Designing a nanobody against a cyanobacterial core-binding domain

The surface this nanobody covers is a mostly helical patch with an adjoining loop, where aromatic and aliphatic side chains lie among lysines and glutamates. It belongs to the target, a core-binding (CB) domain-containing protein from Cyanophyceae.

Target sequence: MSEFEKEVAKIEKYNQPLLDGFKVWLEKANLSAKTIKMHITNIEFFAEYLVYYEPLQKLDEADEQDVSSFLIDWFPRKALWASESSTKSYMTSFKKFFSYMVETDKISPDIEAEVKDTLKEYKDDFLDAVSE

Starting nanobody sequence: EVQLVESGGGVVQPGRSLRLSCAASGFIFSKSTMHWVRQAPGKGLEWIGNIPNEVLINYNPSLKSLVTISRDDSTNTLYLQMNSLRAEDTAIYYCARARGGFVVDISDFDSWGKGTLVTVSS

Folding the sequences together gives this model.
Amino acid sequence: MSEFEKEVAKIEKYNQPLLDGFKVWLEKANLSAKTIKMHITNIEFFAEYLVYYEPLQKLDEADEQDVSSFLIDWFPRKALWASESSTKSYMTSFKKFFSYMVETDKISPDIEAEVKDTLKEYKDDFLDAVSE
Amino acid sequence: EVQLVESGGGVVQPGRSLRLSCAASGFIFSKSTMHWVRQAPGKGLEWIGNIPNEVLINYNPSLKSLVTISRDDSTNTLYLQMNSLRAEDTAIYYCARARGGFVVDISDFDSWGKGTLVTVSS
């Protein structure tokens, strides 16, 4: 196993409790099992993006720039299934995930605010990126 | 050792349906994103879709109306249902694993089956 692969594995292990906690948090919101699985899977894909190239990032190190880069560039290029519908689904998953992270004291409320502002301001750009 | 074995290929008439299977062993199937890929004679690889878990499935938009991917984590089996088959669906069909990976770059797949040939011929 290369040093790069060893570092990715460490980050994946670090992220797992964050993802497990997100699942529990979503369960409290009276969402269907299918909807919960969708949100978890969407954030797992984002976590894969954060460790695809250096610098490698943990889920609690991500901010609005990482979310924006994922939606405008990574997702349209790397997800052959990408569509306006799936993009909206990811946007919802990001809002929920960053709210969970604030409520459990994993990130600053300022980061959540910037993510939500970015999603609102650039929504049409994100949708256009998967339509073209 | 990781093994992926496709089955269910054969000769079928246009307009018919066919179900392919992929038997997996040697890894934790339920934690792996599984993919279907095909290669028509003289053509490059074409990604059909992936299935991160039993609930979520992602399809190549050009094939979405023609195929259904499913998995049974209790039997470590991946399935591809193909409907209304056409001559252009003639190809070798492969199942592939990308542990934790949703990306469709061929270099990111770490395991492949040997493929099963589907021939659609009148």

All structures and binding outcomes here are computer predictions, not measurements. Residues are numbered sequentially along each chain, not by an antibody scheme.

At the start, the binder's CDR2 loop lies against target Lys34, Lys37, Met38, Thr41 and Trp81. Its CDR3 reaches target residues including Phe45, Glu48, Lys78 and Leu80, while its framework Trp47 rests on target Leu80 and Trp81. Each step makes substitutions in the template, meaning the best binder so far.

What does Glu54→Asp in CDR2 do?

Result: Predicted binding is about the same, and the template stays. The glutamate has no steady partner, whereas the shorter aspartate forms a salt bridge with target Lys37. That new charge pair brings no clear net gain.

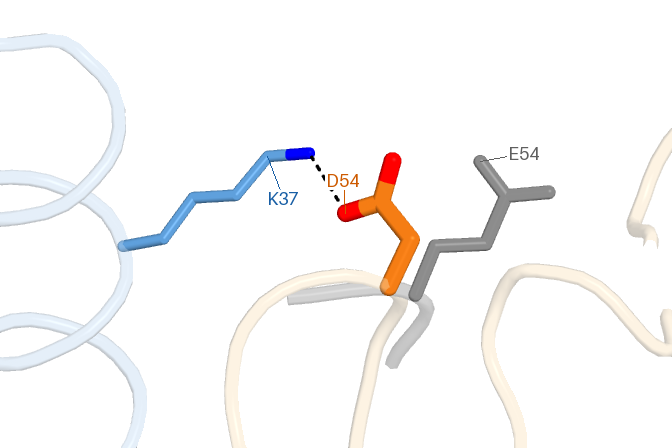
Glu54→Asp beside target Lys37, with the old side chain in gray, the new one in orange and target residues in blue. These views use one predicted model apiece and draw its polar contacts as dashes; the discussion ignores those that don't recur across predictions.

How does Pro52→Phe in CDR2 fare?

Result: It comes out about level and is not kept. Proline touches target Thr41, and the larger ring also reaches target Phe45 and Trp81. Losses elsewhere, including the hydrogen bond from binder Asn58 to target Trp81, may offset the added packing.

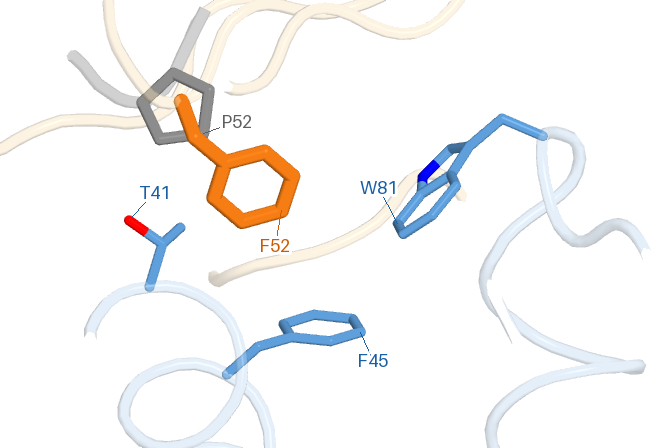
Pro52→Phe with target Thr41, Phe45 and Trp81.

What happens when Glu54→Asp is combined with Gly101→Ala and Val104→Ser in CDR3?

Result: The design is predicted to bind better and becomes the template. Binder Asp54 pairs with target Lys37. Binder position 101 goes from grazing target Glu48 to resting on Phe45, and position 104 trades target Leu80 for Lys78. The pose shifts, and binder Phe102 gains contact with target Phe70. A better seating of CDR3 may be the reason, but no single substitution can take the credit.

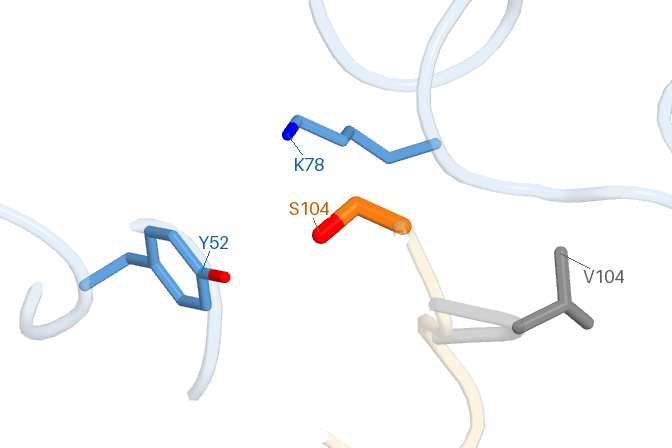
Val104→Ser near target Tyr52 and Lys78, with the old binder laid onto the new pose.

What is the effect of Phe102→Ser in CDR3?

Result: Predicted binding is weaker, so the template stands. The phenylalanine sits among target Phe45, Phe70, Trp74, Phe75, Lys78, Ala79 and Trp81, a largely aromatic pocket. With serine, the binder cannot be placed reliably, probably because a small polar group leaves that pocket unfilled.

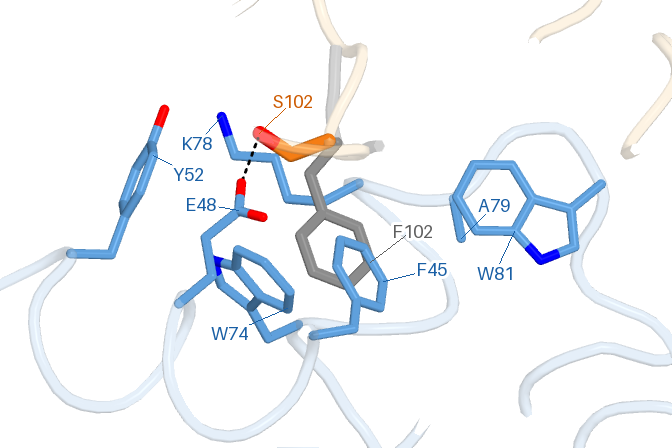
Phe102→Ser with target residues including Phe45, Trp74 and Trp81.

How does Leu56→Ser in CDR2 fare alongside Arg99→Val and Gly100→His in CDR3?

Result: The variant comes out far behind in the prediction and is dropped. In the template, Leu56 lies against target Thr41, binder Arg99 has no steady partner, and binder Gly100 only brushes target Glu48. The variant has no dependable pose. Lost hydrophobic packing or an altered CDR3 shape could each be responsible.

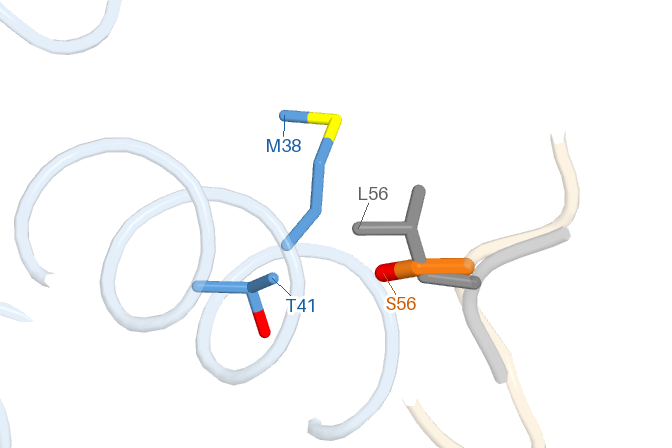
Leu56→Ser with target Met38 and Thr41.

What follows from Asn53→Gln in CDR2 with Phe102→Tyr and Asp108→Thr in CDR3?

Result: The calculation strongly disfavors the set, and the template stays. Binder Asn53 normally touches target Lys37 and hydrogen-bonds to Thr41, while binder Phe102 fills the pocket and Asp108 skims target Tyr52. No trustworthy arrangement emerges for the variant. Burying a tyrosine hydroxyl or lengthening the hydrogen-bonding side chain may be costly, but the effects cannot be separated.

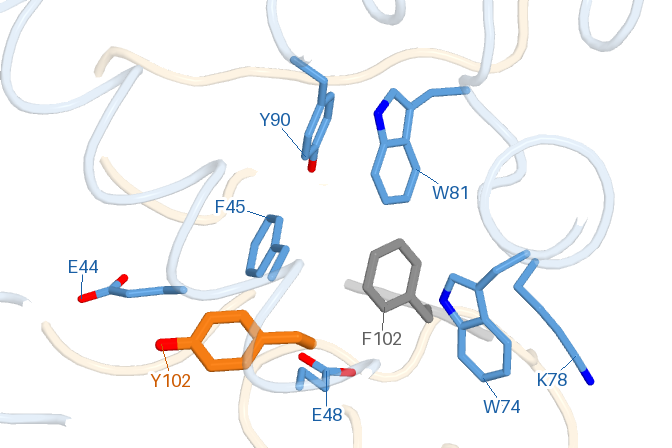
Phe102→Tyr near target Phe45, Trp74, Trp81 and Tyr90, with the variant laid onto the earlier design's pose.

What does Leu56→Phe do on its own?

Result: It is expected to reduce affinity sharply and is discarded. Leucine rests against target Thr41, but with phenylalanine the binder's placement becomes uncertain. Both are hydrophobic, which suggests that shape matters here and a rigid ring fits poorly.

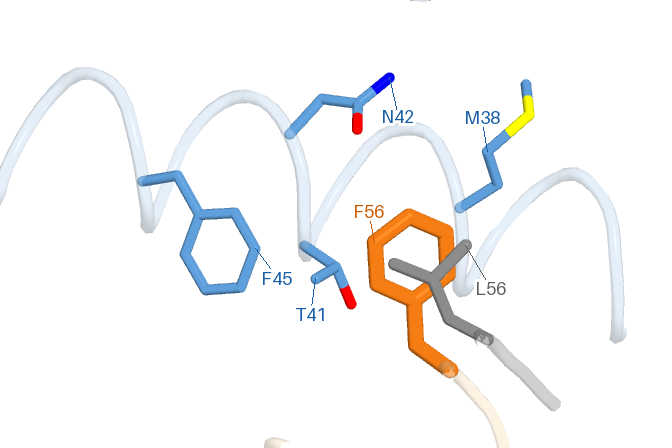
Leu56→Phe with target Met38, Thr41, Asn42 and Phe45.

What about Leu56→His and Tyr59→Arg in CDR2, together with Gly100→Tyr?

Result: This design is predicted to bind far worse and is set aside. Template Leu56 contacts target Thr41, while template Tyr59 and Gly100 only graze target Trp81 and Glu48, respectively. The new contacts cannot be read reliably. Another ring at binder position 56 may repeat the previous difficulty, though either companion substitution could contribute.

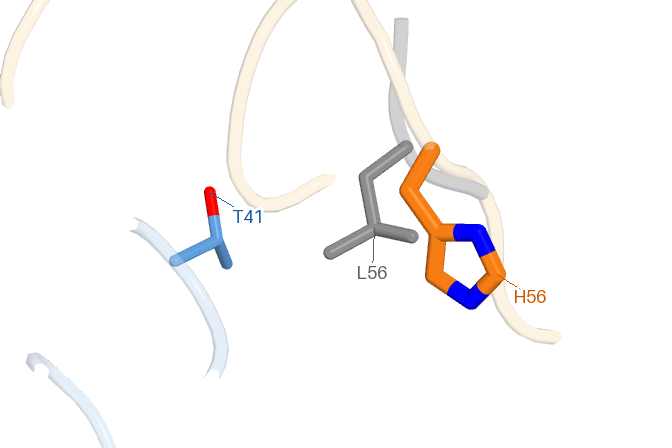
Leu56→His with target Thr41.

How does Pro52→Thr compare with the template?

Result: Predicted binding is stronger, and the substitution is carried forward. Like proline in this pose, threonine touches target Phe45. The gains lie nearby, where binder Asn50 meets target Trp81 and binder Val55 meets target Met38. Replacing proline may let CDR2 settle more closely in this template.

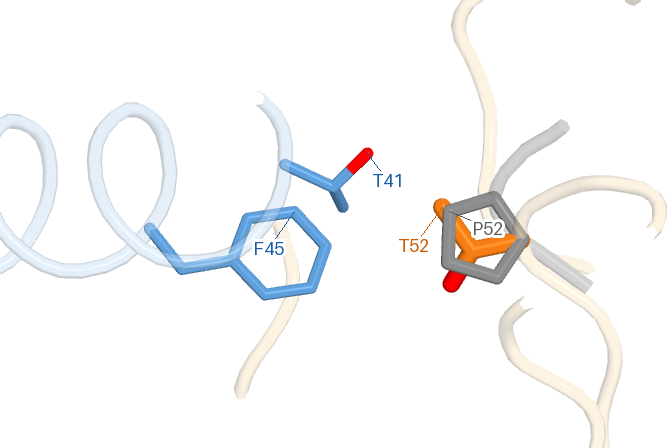
Pro52→Thr with target Thr41 and Phe45.

What comes of Thr33→Met in CDR1 with Thr52→Phe and Leu56→Met?

Result: The trio comes out ahead in the prediction and gives the new template. Binder Thr33 hardly reaches target Phe45, whereas methionine lies against both it and target Trp81. Binder Phe52 keeps target Phe45 and adds Thr41. Binder Met56 keeps target Thr41 and Phe45 while exchanging Met38 for Trp81. Together they plausibly cover the target's aromatic rings more fully, although binder Asn53 loses its contact with target Lys37.

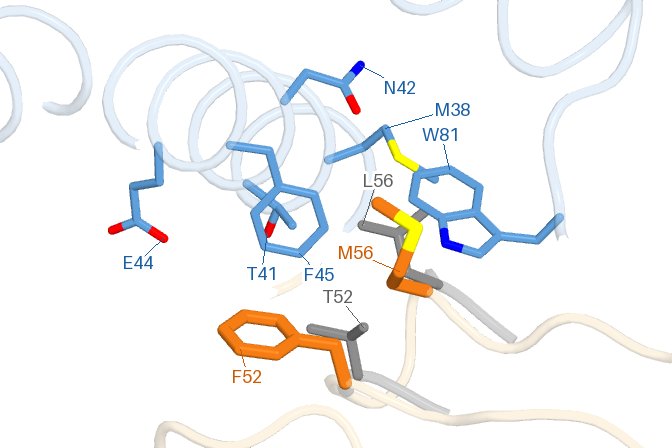
Leu56→Met and Thr52→Phe with target residues including Met38, Thr41, Phe45 and Trp81.

What does Ala101→His in CDR3 do?

Result: It is expected to enhance affinity and joins the template. Alanine already touches target Phe45 and makes a backbone hydrogen bond to target Glu48. Histidine preserves both, and its ring also lies against that glutamate and hydrogen-bonds to it. A polar ring seems well suited to a spot between an aromatic and an acidic residue.

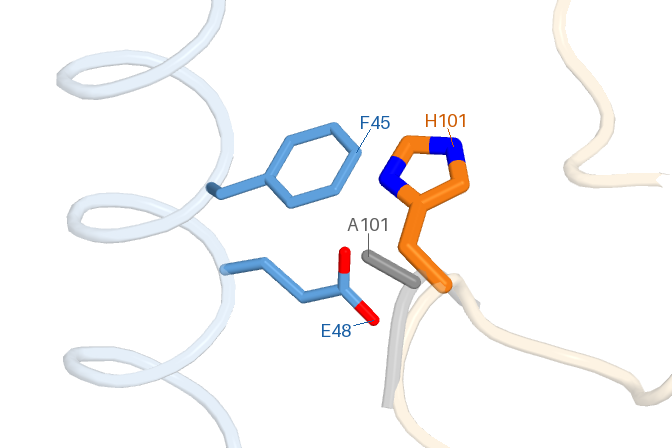
Ala101→His with target Phe45 and Glu48.

How do Asn50→Tyr and Asn53→Glu in CDR2 fare with Phe102→Tyr?

Result: Predicted binding is much weaker, and none is kept. In the template, Asn50 skims target Trp81, binder Asn53 hydrogen-bonds to target Thr41, and binder Phe102 occupies the pocket. The variant finds no convincing placement. Tyrosine at 102 is again a suspect, but it is never tested alone.

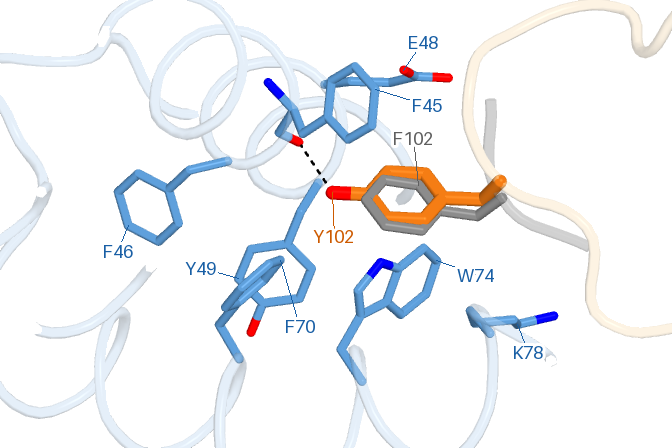
Phe102→Tyr with target residues including Phe45, Tyr49, Phe70 and Trp74.

What is the effect of Gly100→Pro?

Result: It is strongly disfavored by the calculation and is not adopted. Glycine only brushes target Glu48, while proline gains contact with target Tyr52. However, binder Val103 loses both its packing and its backbone hydrogen bond with target Leu80. Proline's restricted backbone probably bends CDR3 away from that pairing.

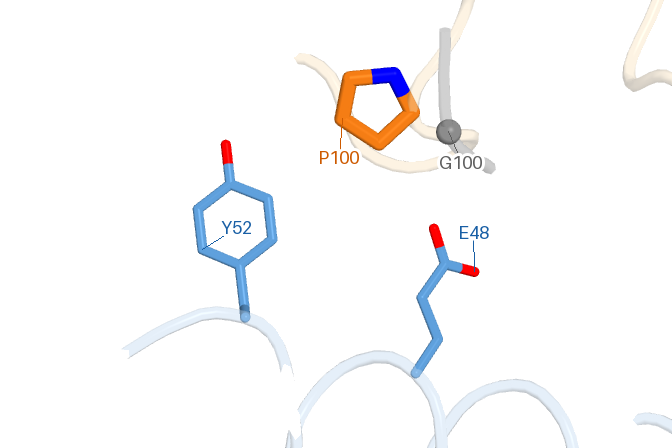
Gly100→Pro with target Glu48 and Tyr52.

What happens with Asp54→Glu and Val55→Ile in CDR2 plus Phe102→Leu?

Result: The design is predicted to bind much worse, so the template holds. Binder Glu54 retains the salt bridge to target Lys37, and binder Ile55 retains valine's partners, target Lys34, Lys37 and Met38. Leucine stays in the pocket and touches target Phe75, but loses target Glu48, Trp74, Lys78 and Ala79. Binder Val103 also loses its backbone bonds to target Lys78 and Leu80, although binder Ser104 picks up bonds to the former. The contacts point toward the leucine without isolating it.

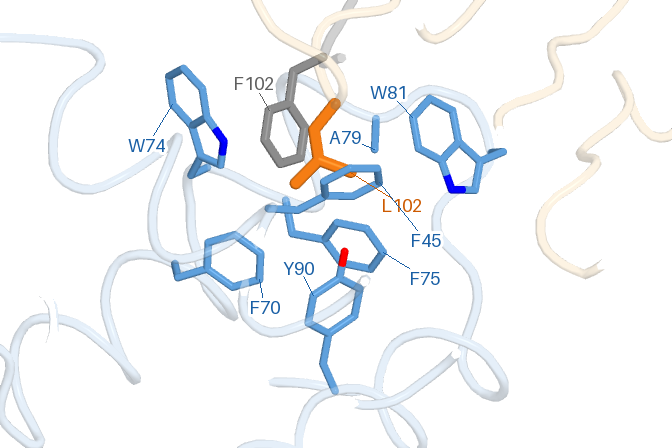
Phe102→Leu with target residues including Phe45, Phe70, Trp74, Phe75 and Trp81.

How does Phe102→Val fare alone?

Result: It falls far behind in the prediction and is dropped. Of the phenylalanine's partners, valine keeps only target Phe45. Hydrophobic character is apparently not enough without the size to reach across the pocket.

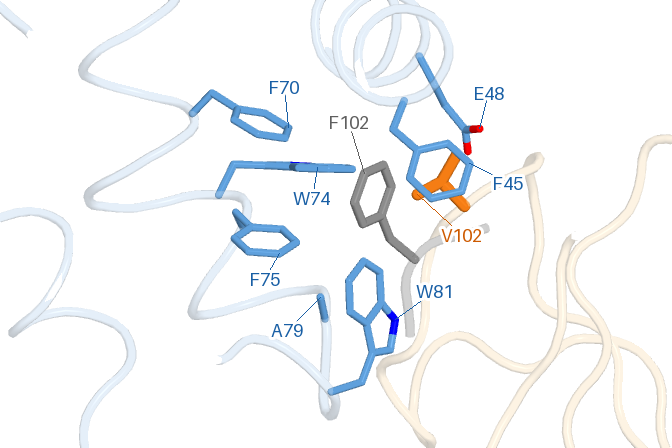
Phe102→Val with target residues including Phe45, Phe70, Trp74 and Trp81.

What does Ser104→Thr in CDR3 do?

Result: Predicted binding is far weaker, and serine stays. Serine rests against target Lys78, whereas threonine hydrogen-bonds to the backbone of target Lys78 and Leu80 and touches Leu80 and Trp81. Meanwhile binder Met33, Phe52 and Met56 all lose target Phe45. The local gains seem to come at the cost of more valuable packing elsewhere.

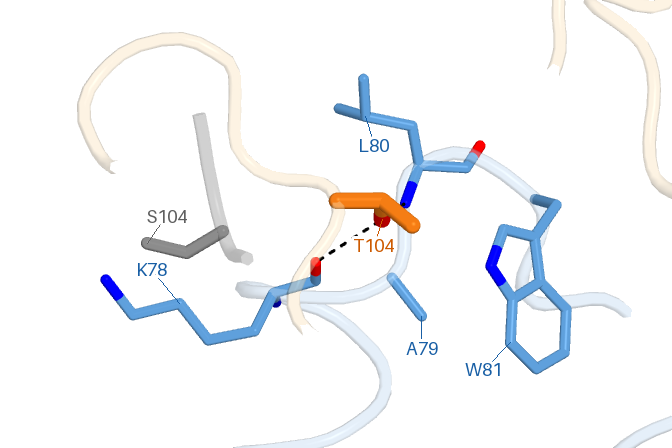
Ser104→Thr near target Lys78, Ala79, Leu80 and Trp81, with the old binder laid onto the new pose.

How does His101→Met compare?

Result: Predicted binding is essentially unchanged, and the template keeps histidine. Methionine still lies against target Phe45 and Glu48 and keeps the backbone hydrogen bond, but lacks the side-chain one. Histidine's advantage over alanine may therefore owe more to packing than to that bond.

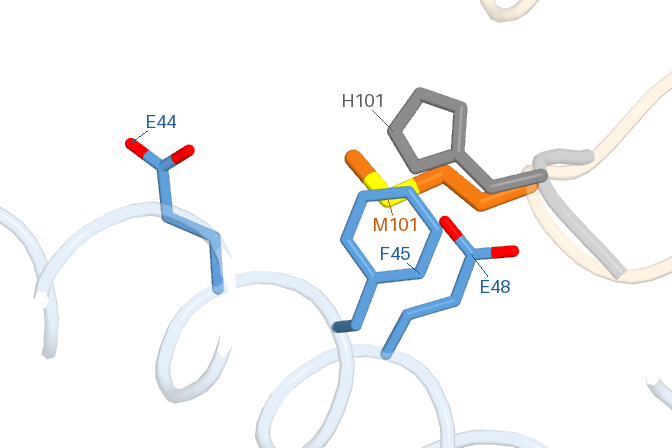
His101→Met with target Glu44, Phe45 and Glu48.

What follows from Phe52→Val, Val55→Tyr and His101→Tyr?

Result: The combination is expected to reduce affinity greatly and is not kept. Binder Val52 loses target Thr41, binder Tyr55 loses target Met38, and binder Tyr101 keeps the same contacts as methionine did. The salt bridge from binder Asp54 to target Lys37 disappears, and binder Met56 trades target Phe45 for Met38. This suggests a disturbed CDR2, though the cause is not isolated.

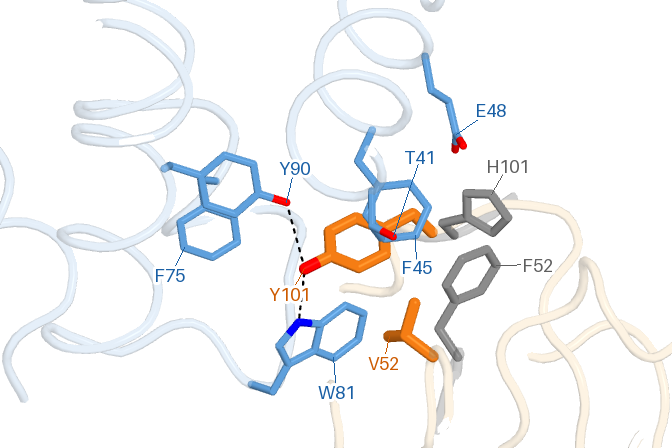
His101→Tyr and Phe52→Val with target residues including Thr41, Phe45, Glu48 and Trp81.

The best design overall is the template established by Ala101→His, which is predicted to bind far better than the starting nanobody. Relative to the start, it carries Thr33→Met, Pro52→Phe, Glu54→Asp, Leu56→Met, Gly101→His and Val104→Ser.

Final sequence: EVQLVESGGGVVQPGRSLRLSCAASGFIFSKSMMHWVRQAPGKGLEWIGNIFNDVMINYNPSLKSLVTISRDDSTNTLYLQMNSLRAEDTAIYYCARARGHFVSDISDFDSWGKGTLVTVSS

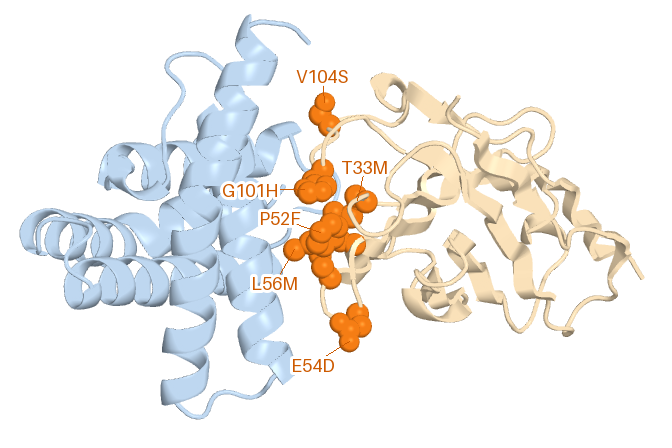
The final complex, with the target in pale blue, the binder in pale orange and side chains that differ from the start as orange spheres.

Against this target, the predictions favor phenylalanine at binder position 102, filling the pocket lined by target Phe45, Phe70, Trp74 and Trp81. Serine and valine are disfavored there, as is every combination containing leucine or tyrosine. Beside it, binder Met33, Phe52 and Met56 are favored as a group, forming a hydrophobic cover over target Phe45. Binder position 101 suits a side chain that reaches both target Phe45 and Glu48, with histidine and methionine about equal.

Around this core, the favored design hydrogen-bonds its Asn53 to target Thr41, rests its Val55 on target Lys34, Lys37 and Met38, and pairs its Val103 backbone with target Lys78 and Leu80. Its Asp54 forms a salt bridge with target Lys37, though that substitution alone makes little predicted difference. The calculations favor keeping glycine at binder position 100 and serine at 104, and avoiding proline at 100, threonine at 104 and rings at 56. An added contact tends to be disfavored when it comes with a loss of CDR3 backbone pairing or of the packing around target Phe45.